The target was a Treble clef zinc finger domain-containing protein from Chloroflexota.

Target sequence: MGKISPEYNLKVLYPDIAKQWDIKKNHPLKPEDFTPGSGKKKIWWICEKQHSYDSTIKSRTRGTGCSMCCLESRK

Starting nanobody (VHH), numbered sequentially along the chain: QVQLQESGGGLVQAGGSLRLSCAASGSTSSISFLGWYRQAPGKEREFVAGINSDGGITYADSVKGRFTISRDNDTVYLQMNSLKPEDTAVYYCAAFIEDDDDDNDADVYWGQGTQVTVSS

This is the structural model for those sequences.
Amino acid sequence: MGKISPEYNLKVLYPDIAKQWDIKKNHPLKPEDFTPGSGKKKIWWICEKQHSYDSTIKSRTRGTGCSMCCLESRK
Amino acid sequence: QVQLQESGGGLVQAGGSLRLSCAASGSTSSISFLGWYRQAPGKEREFVAGINSDGGITYADSVKGRFTISRDNDTVYLQMNSLKPEDTAVYYCAAFIEDDDDDNDADVYWGQGTQVTVSS
């Protein structure tokens, strides 16, 4: 039974993270196709400052974000 | 296998508070996400609040600031404050178990539900 659940997916549970999904680079994959703990596939994201990067969904739901934003804030 | 038992529902006046409990038993160490969902008559079941295995918490926008989810071992609580008639629903506890080897594979276990009725 590994079907996508309309009640348990990234879009429903983590909409703010799902908004950063790179639709073009990830096509045909969508946030509603994945569970929040999904960790096998690297997904493309676009952060608020328009940095493009890849990371697993699991890393994102555990609080990891754009490394470019992290490096810029340290400088 | 996971079994879930909800309690704490009831009838309350608008502006009041209720605290729901969900006791999990069985293979609880495998649970990836424990959460509350609700279903009002004639509507689809909707997410309310949940806790992942790392302790991260997420809320539906409609309940932010009014509801607080917490966890004590295998029991999850939903403190519901400032209740509105719109919060009237059957509240379900759900446990999701994800397989680390399958990005789209999650088993789900539902409780029987507990009725929350908020009168004006």

All structures and binding effects here came from model predictions, and experiments might show something different.

Step 1 introduced N52R/D102S into the starting nanobody, and predicted affinity rose. In CDR2, N52 had hydrogen-bonded to target Y14. The longer arginine kept that bond and also reached the backbone of target T61, which may have offset its closeness to the positively charged target R62. Binder D54 lost its packing against R62, while CDR3 position 102 only grazed target K40 with either side chain. This design became the template, the running best on which further mutations were made.

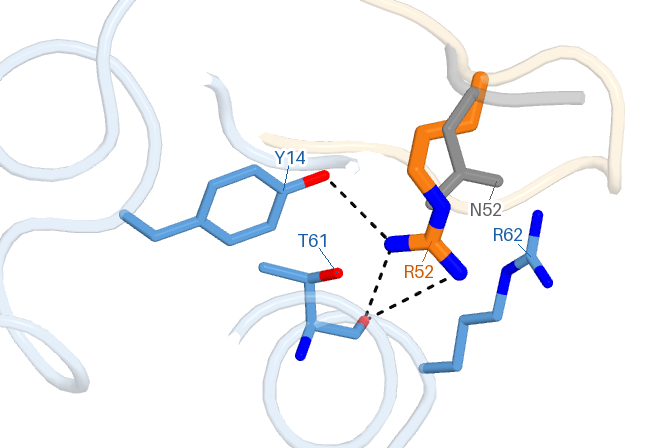
N52R near target Y14, T61 and R62, with the old side chain in gray, the new one in orange and target residues in blue. Dashes in these pictures mark polar contacts in a single prediction; the discussion ignores those that don't recur across predictions.

Step 2, F33Y/F96L, gave a large predicted loss. F33 in CDR1 had rested against target Y8 and L13, and F96 in CDR3 against the same Y8. The model could not place the variant reliably, so its contacts were unknown. An added hydroxyl or a lost ring may have disturbed this hydrophobic cluster.

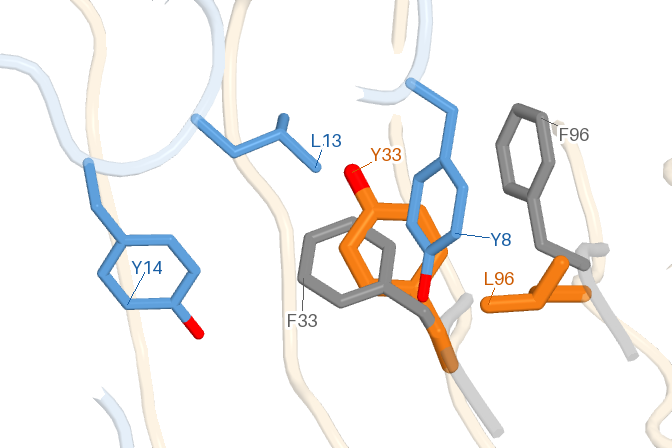
F33Y/F96L laid onto the earlier design's pose, with target Y8, L13 and Y14.

In step 3, N104Y/D105Y was predicted to be harmless but no improvement. Both CDR3 positions had only skimmed the target. Y104 remained loosely associated with target I4 and D33 to T35, while Y105 settled against target G2 and K3. Binder D61 also came near the like-charged target D16, possibly cancelling any benefit. The template was unchanged.

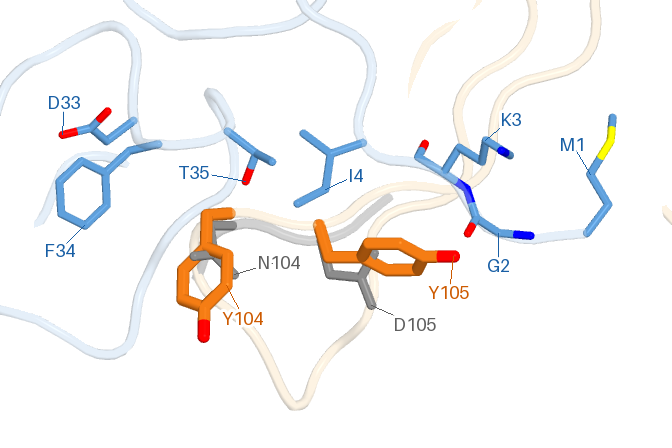
N104Y/D105Y beside target M1 to I4 and D33 to T35.

Step 4 combined D105Y with V108S and produced a predicted gain. The contacts did not explain it: Y105 only brushed target K3 and T35, much as the aspartate had, and CDR3 position 108 made no lasting contact before or after. Framework F47 even lost its contact with target V12. Both mutations entered the template.

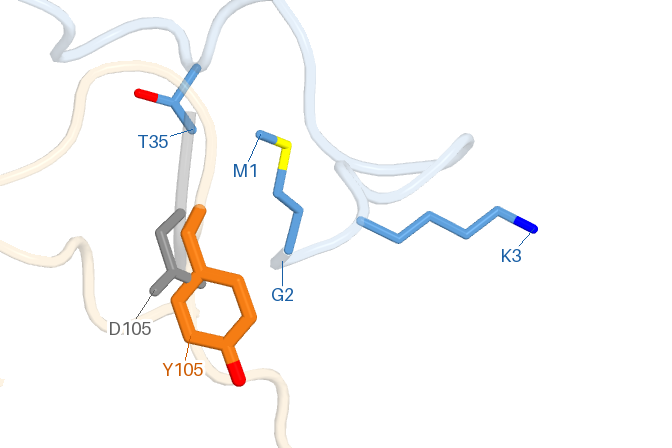
D105Y with target M1, G2, K3 and T35.

With F33W/F96W/A106H in step 5, predicted affinity fell sharply. All three original side chains had lain against target Y8, and each replacement was bulkier. No reliable binding arrangement emerged. Crowding around Y8 was a plausible cause, though it could not be pinned on any one mutation.

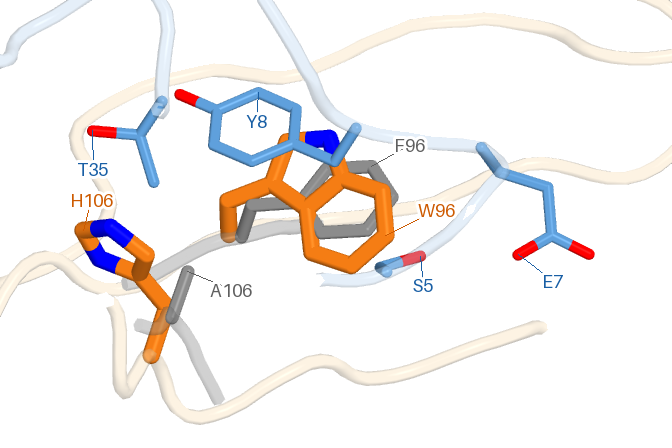
A106H and F96W laid onto the earlier design's pose, with target S5, E7, Y8 and T35.

Step 6 tested R52Y/D100I/Y105F, which was predicted to be very harmful. Y52 kept the hydrogen bond to target Y14 but gave up the arginine's contacts with target T61 and R62. F105 lay against target G2 and K3, and position 100 stayed at the fringe of target K40. Elsewhere, binder T58 lost its hydrogen bond to the target L13 backbone, and binder E98 lost those to target T35 and G37. The damage thus seemed to spread beyond the mutated sites.

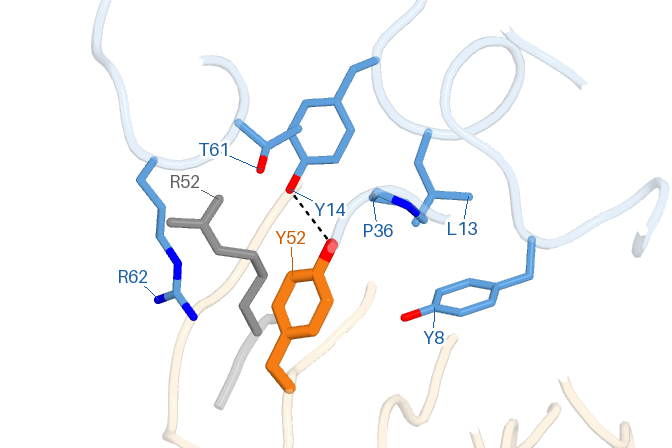
R52Y among target Y8, L13, Y14, P36, T61 and R62.

Step 7, D100S/D101R, left predicted affinity about level, and the template stayed. These CDR3 positions made only glancing contact with target K40 before and after. Removing two negative charges and adding a positive one beside a lysine might have seemed costly, but the result suggested that neither aspartate was an important charge partner.

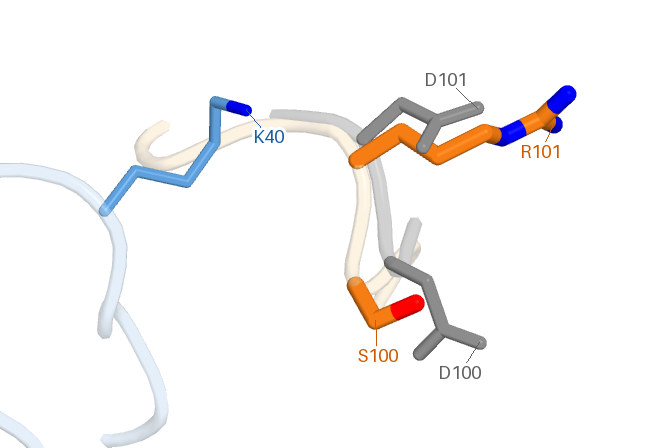
D100S/D101R near target K40.

A predicted loss followed T58M/D101Y in step 8. T58 in CDR2 had hydrogen-bonded to the backbone of target L13 and leaned on target Y14. Methionine touched both residues but had no donor group to keep the bond. Binder R52 and D54 also lost their interactions with target R62, including the D54 salt bridge. A new hydrogen bond from the backbone of Y101 to target K40 apparently did not compensate.

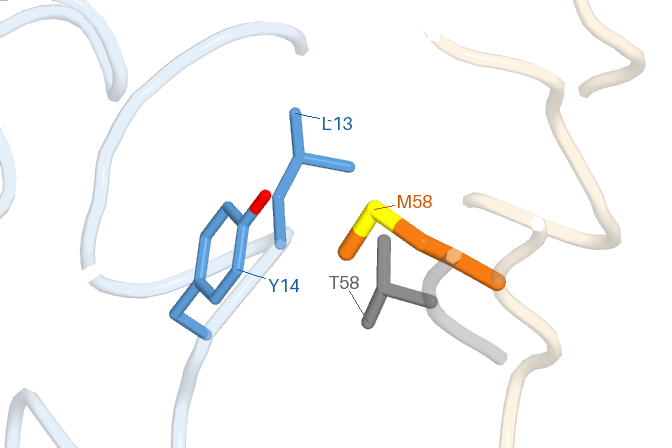
T58M against target L13 and Y14.

In step 9, R52D/D101L/N104G was predicted to be harmful. The short D52 hardly reached target Y14, and the arginine's hydrogen bonds to Y14 and T61 disappeared. L101 and G104 made only faint contacts, like the residues they replaced. The binder D100 backbone gained a bond to target K40, but binder D103 lost bonds to target T35 and S38, perhaps because the neighboring glycine loosened the loop.

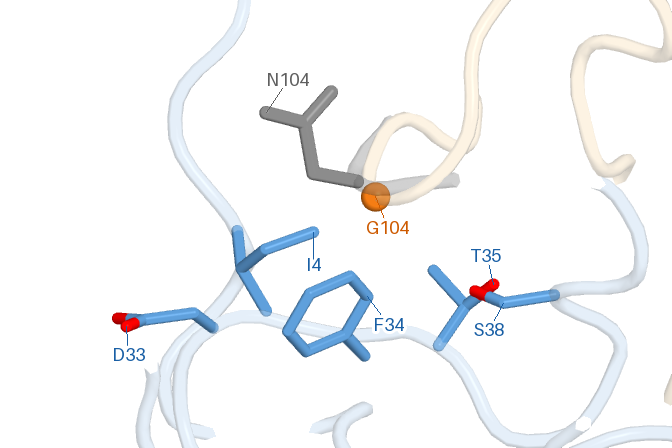
N104G beside target I4, D33, F34, T35 and S38.

Predicted affinity rose in step 10, with D100P/N104K. Where N104 had only skimmed the surface, K104 lay against target I4 and F34, a hydrophobic pair suited to the long carbon stem of lysine. Binder Y105 now met I4 too, and binder A106 formed a backbone-to-backbone hydrogen bond with target K3. P100 stayed peripheral, near target K40, but may have stiffened CDR3 in a useful shape. The pair was carried into the template.

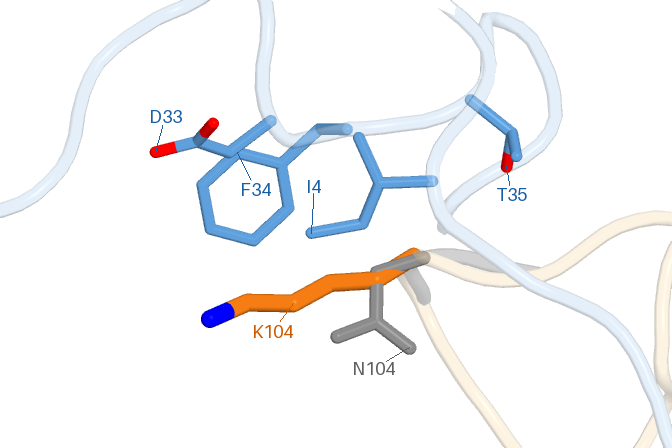
N104K with target I4, D33, F34 and T35.

Step 11 tried S32Q/D103R and brought a steep predicted loss. Binder D103 had nestled among target F34, S38 and K40, hydrogen-bonding to S38 and to the backbone of G39, K40 and K41. A run of backbone NH groups flanked by lysines is a natural site for a carboxylate. Arginine kept main-chain bonds to target T35 but lost those side-chain bonds and brought a positive charge. In CDR1, Q32 lost the serine's faint contact with target Y8, probably the smaller change.

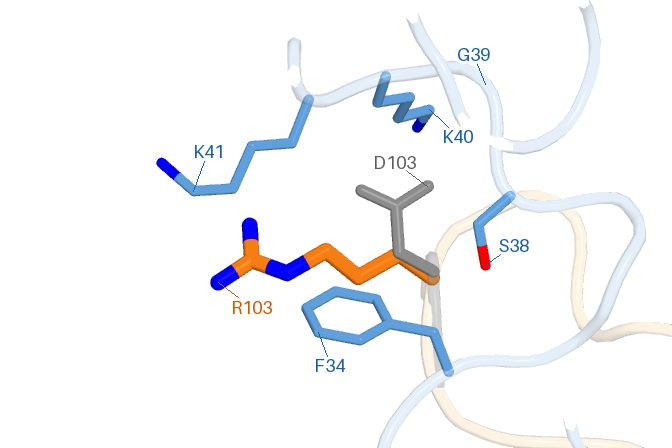
D103R at target F34 and S38 to K41.

R52F/T58K/D107T, in step 12, was predicted to be helpful. F52 traded the arginine's hydrogen bonds for packing against target Y8, L13, Y14 and P36, and removed a positive charge from beside target R62. The tyrosine of step 6, in a different background, had not made this packing. K58 preserved the threonine's bond to the target L13 backbone and its contact with Y14, while position 107 still only grazed target M1 and G2.

Elsewhere, binder K104 gained contact with target D33, and binder D61 no longer sat close to target D16. The D54 salt bridge to target R62 and the packing of binder E98 against target G37 were lost. Filling the hydrophobic patch seemed the likeliest source of the gain, although no mutation was tested alone. All three joined the template.

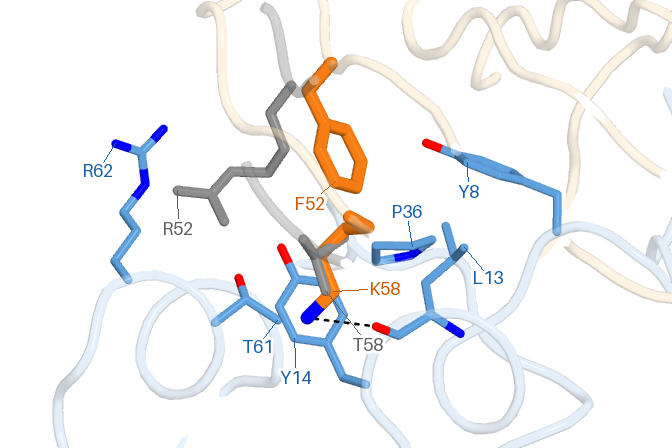
R52F/T58K with target Y8, L13, Y14, P36, T61 and R62.

Step 13 made F33I/D103E, and predicted affinity fell a long way. I33 still touched target Y8 but no longer L13, and binder F52 lost contact with target P36. E103 kept the charge and most of the aspartate's interactions, missing only the bond to the target K41 backbone. A thinner hydrophobic cluster, an overlong acid, or both could have been responsible.

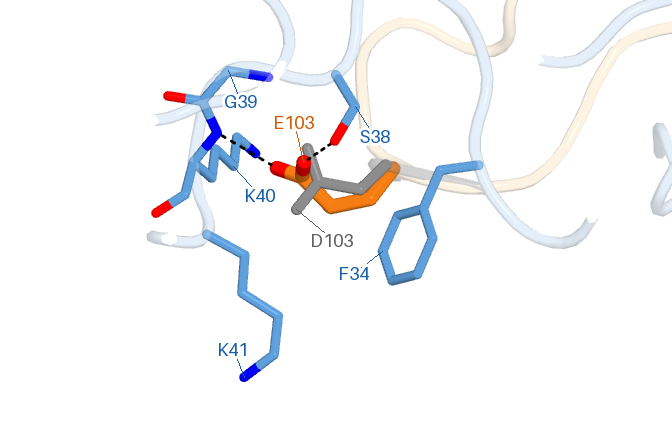
D103E at target F34 and S38 to K41.

In step 14, K58D/F96V was predicted to be strongly harmful. D58 stayed against target Y14 but, like the earlier methionine, could not donate a hydrogen bond to the L13 backbone. The smaller V96 still touched target Y8, yet binder A106 lost its own contact there. Binder E98 also lost its bond to target G37, and binder K104 its contact with target D33, suggesting that CDR3 had shifted. The return of the D54 salt bridge to target R62 did not rescue the design.

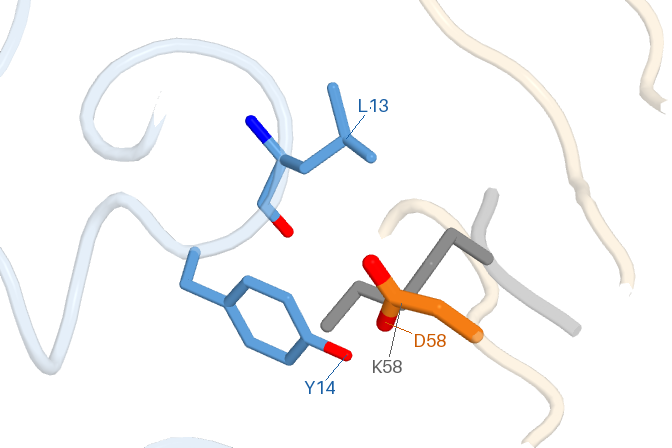
K58D beside target L13 and Y14.

A large predicted loss came from D99S/D103T in step 15. Binder D99 had only brushed target M1, and serine made no lasting contact. T103 retained main-chain bonding to target T35 and touched F34 and K40, but the aspartate's side-chain bonds to S38 through K41 were gone. A small, neutral hydroxyl appeared to be a poor substitute for the carboxylate.

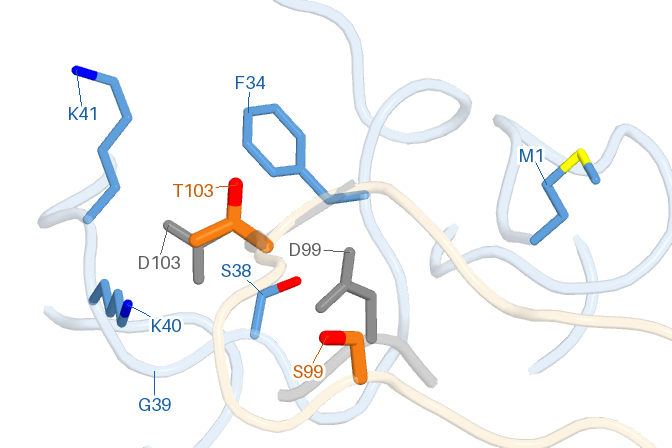
D99S/D103T with target M1, F34 and S38 to K41.

Step 16, D101W/D103L, lowered predicted affinity greatly. W101 lacked even the aspartate's slight contact with target K40. L103 fitted against target F34, S38, K40 and K41 and kept its main-chain bonds to T35, but its side chain could accept no hydrogen bonds. Since leucine roughly resembles aspartate in shape, filling this site was probably not enough without the polar bonds.

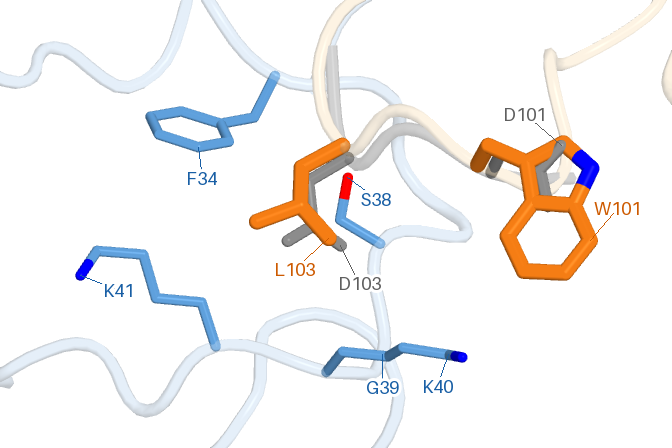
D101W/D103L with target F34 and S38 to K41.

The best design overall was the template from step 12, carrying N52F/T58K/D100P/D102S/N104K/D105Y/D107T/V108S. Its predicted affinity was far above that of the starting nanobody, and its interface was modelled with confidence.

Final sequence: QVQLQESGGGLVQAGGSLRLSCAASGSTSSISFLGWYRQAPGKEREFVAGIFSDGGIKYADSVKGRFTISRDNDTVYLQMNSLKPEDTAVYYCAAFIEDPDSDKYATSYWGQGTQVTVSS

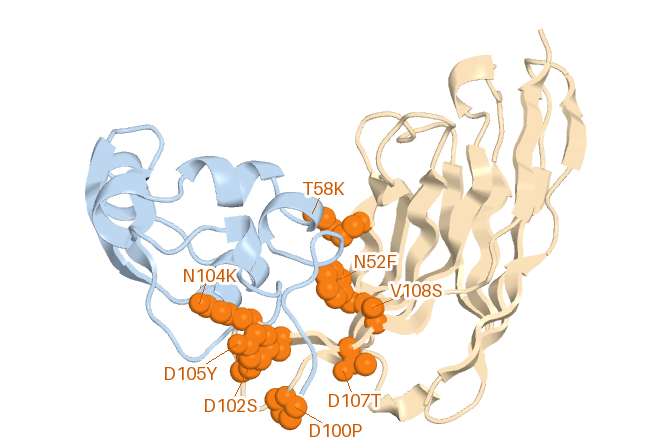
The whole final complex, with the target in pale blue, the binder in pale orange and side chains that differ from the start as orange spheres.

For this target, the predictions favored a close hydrophobic fit around its Y8, L13, Y14 and P36, supplied by binder F33, F52 and F96 with a small A106. They also favored aspartate at binder 103, facing the target's S38 to K41 loop, and a hydrogen-bond donor such as threonine or lysine at 58 for the target L13 backbone. Binder K104 and Y105 extended the interface over target G2 to I4, D33 and F34. Binder E98 bonded to target Y8, T35 and G37, while framework Y37, R45 and W110 held target E7 and F47 covered V12 and L13, though none of these was mutated.

The changes to avoid, each seen only alongside other mutations, were replacing F33, F96 or D103, removing the donor at 58, and putting aspartate or tyrosine at 52. The predictions left more freedom at binder positions 100 to 102, 107 and 108, where side chains made little contact with the target.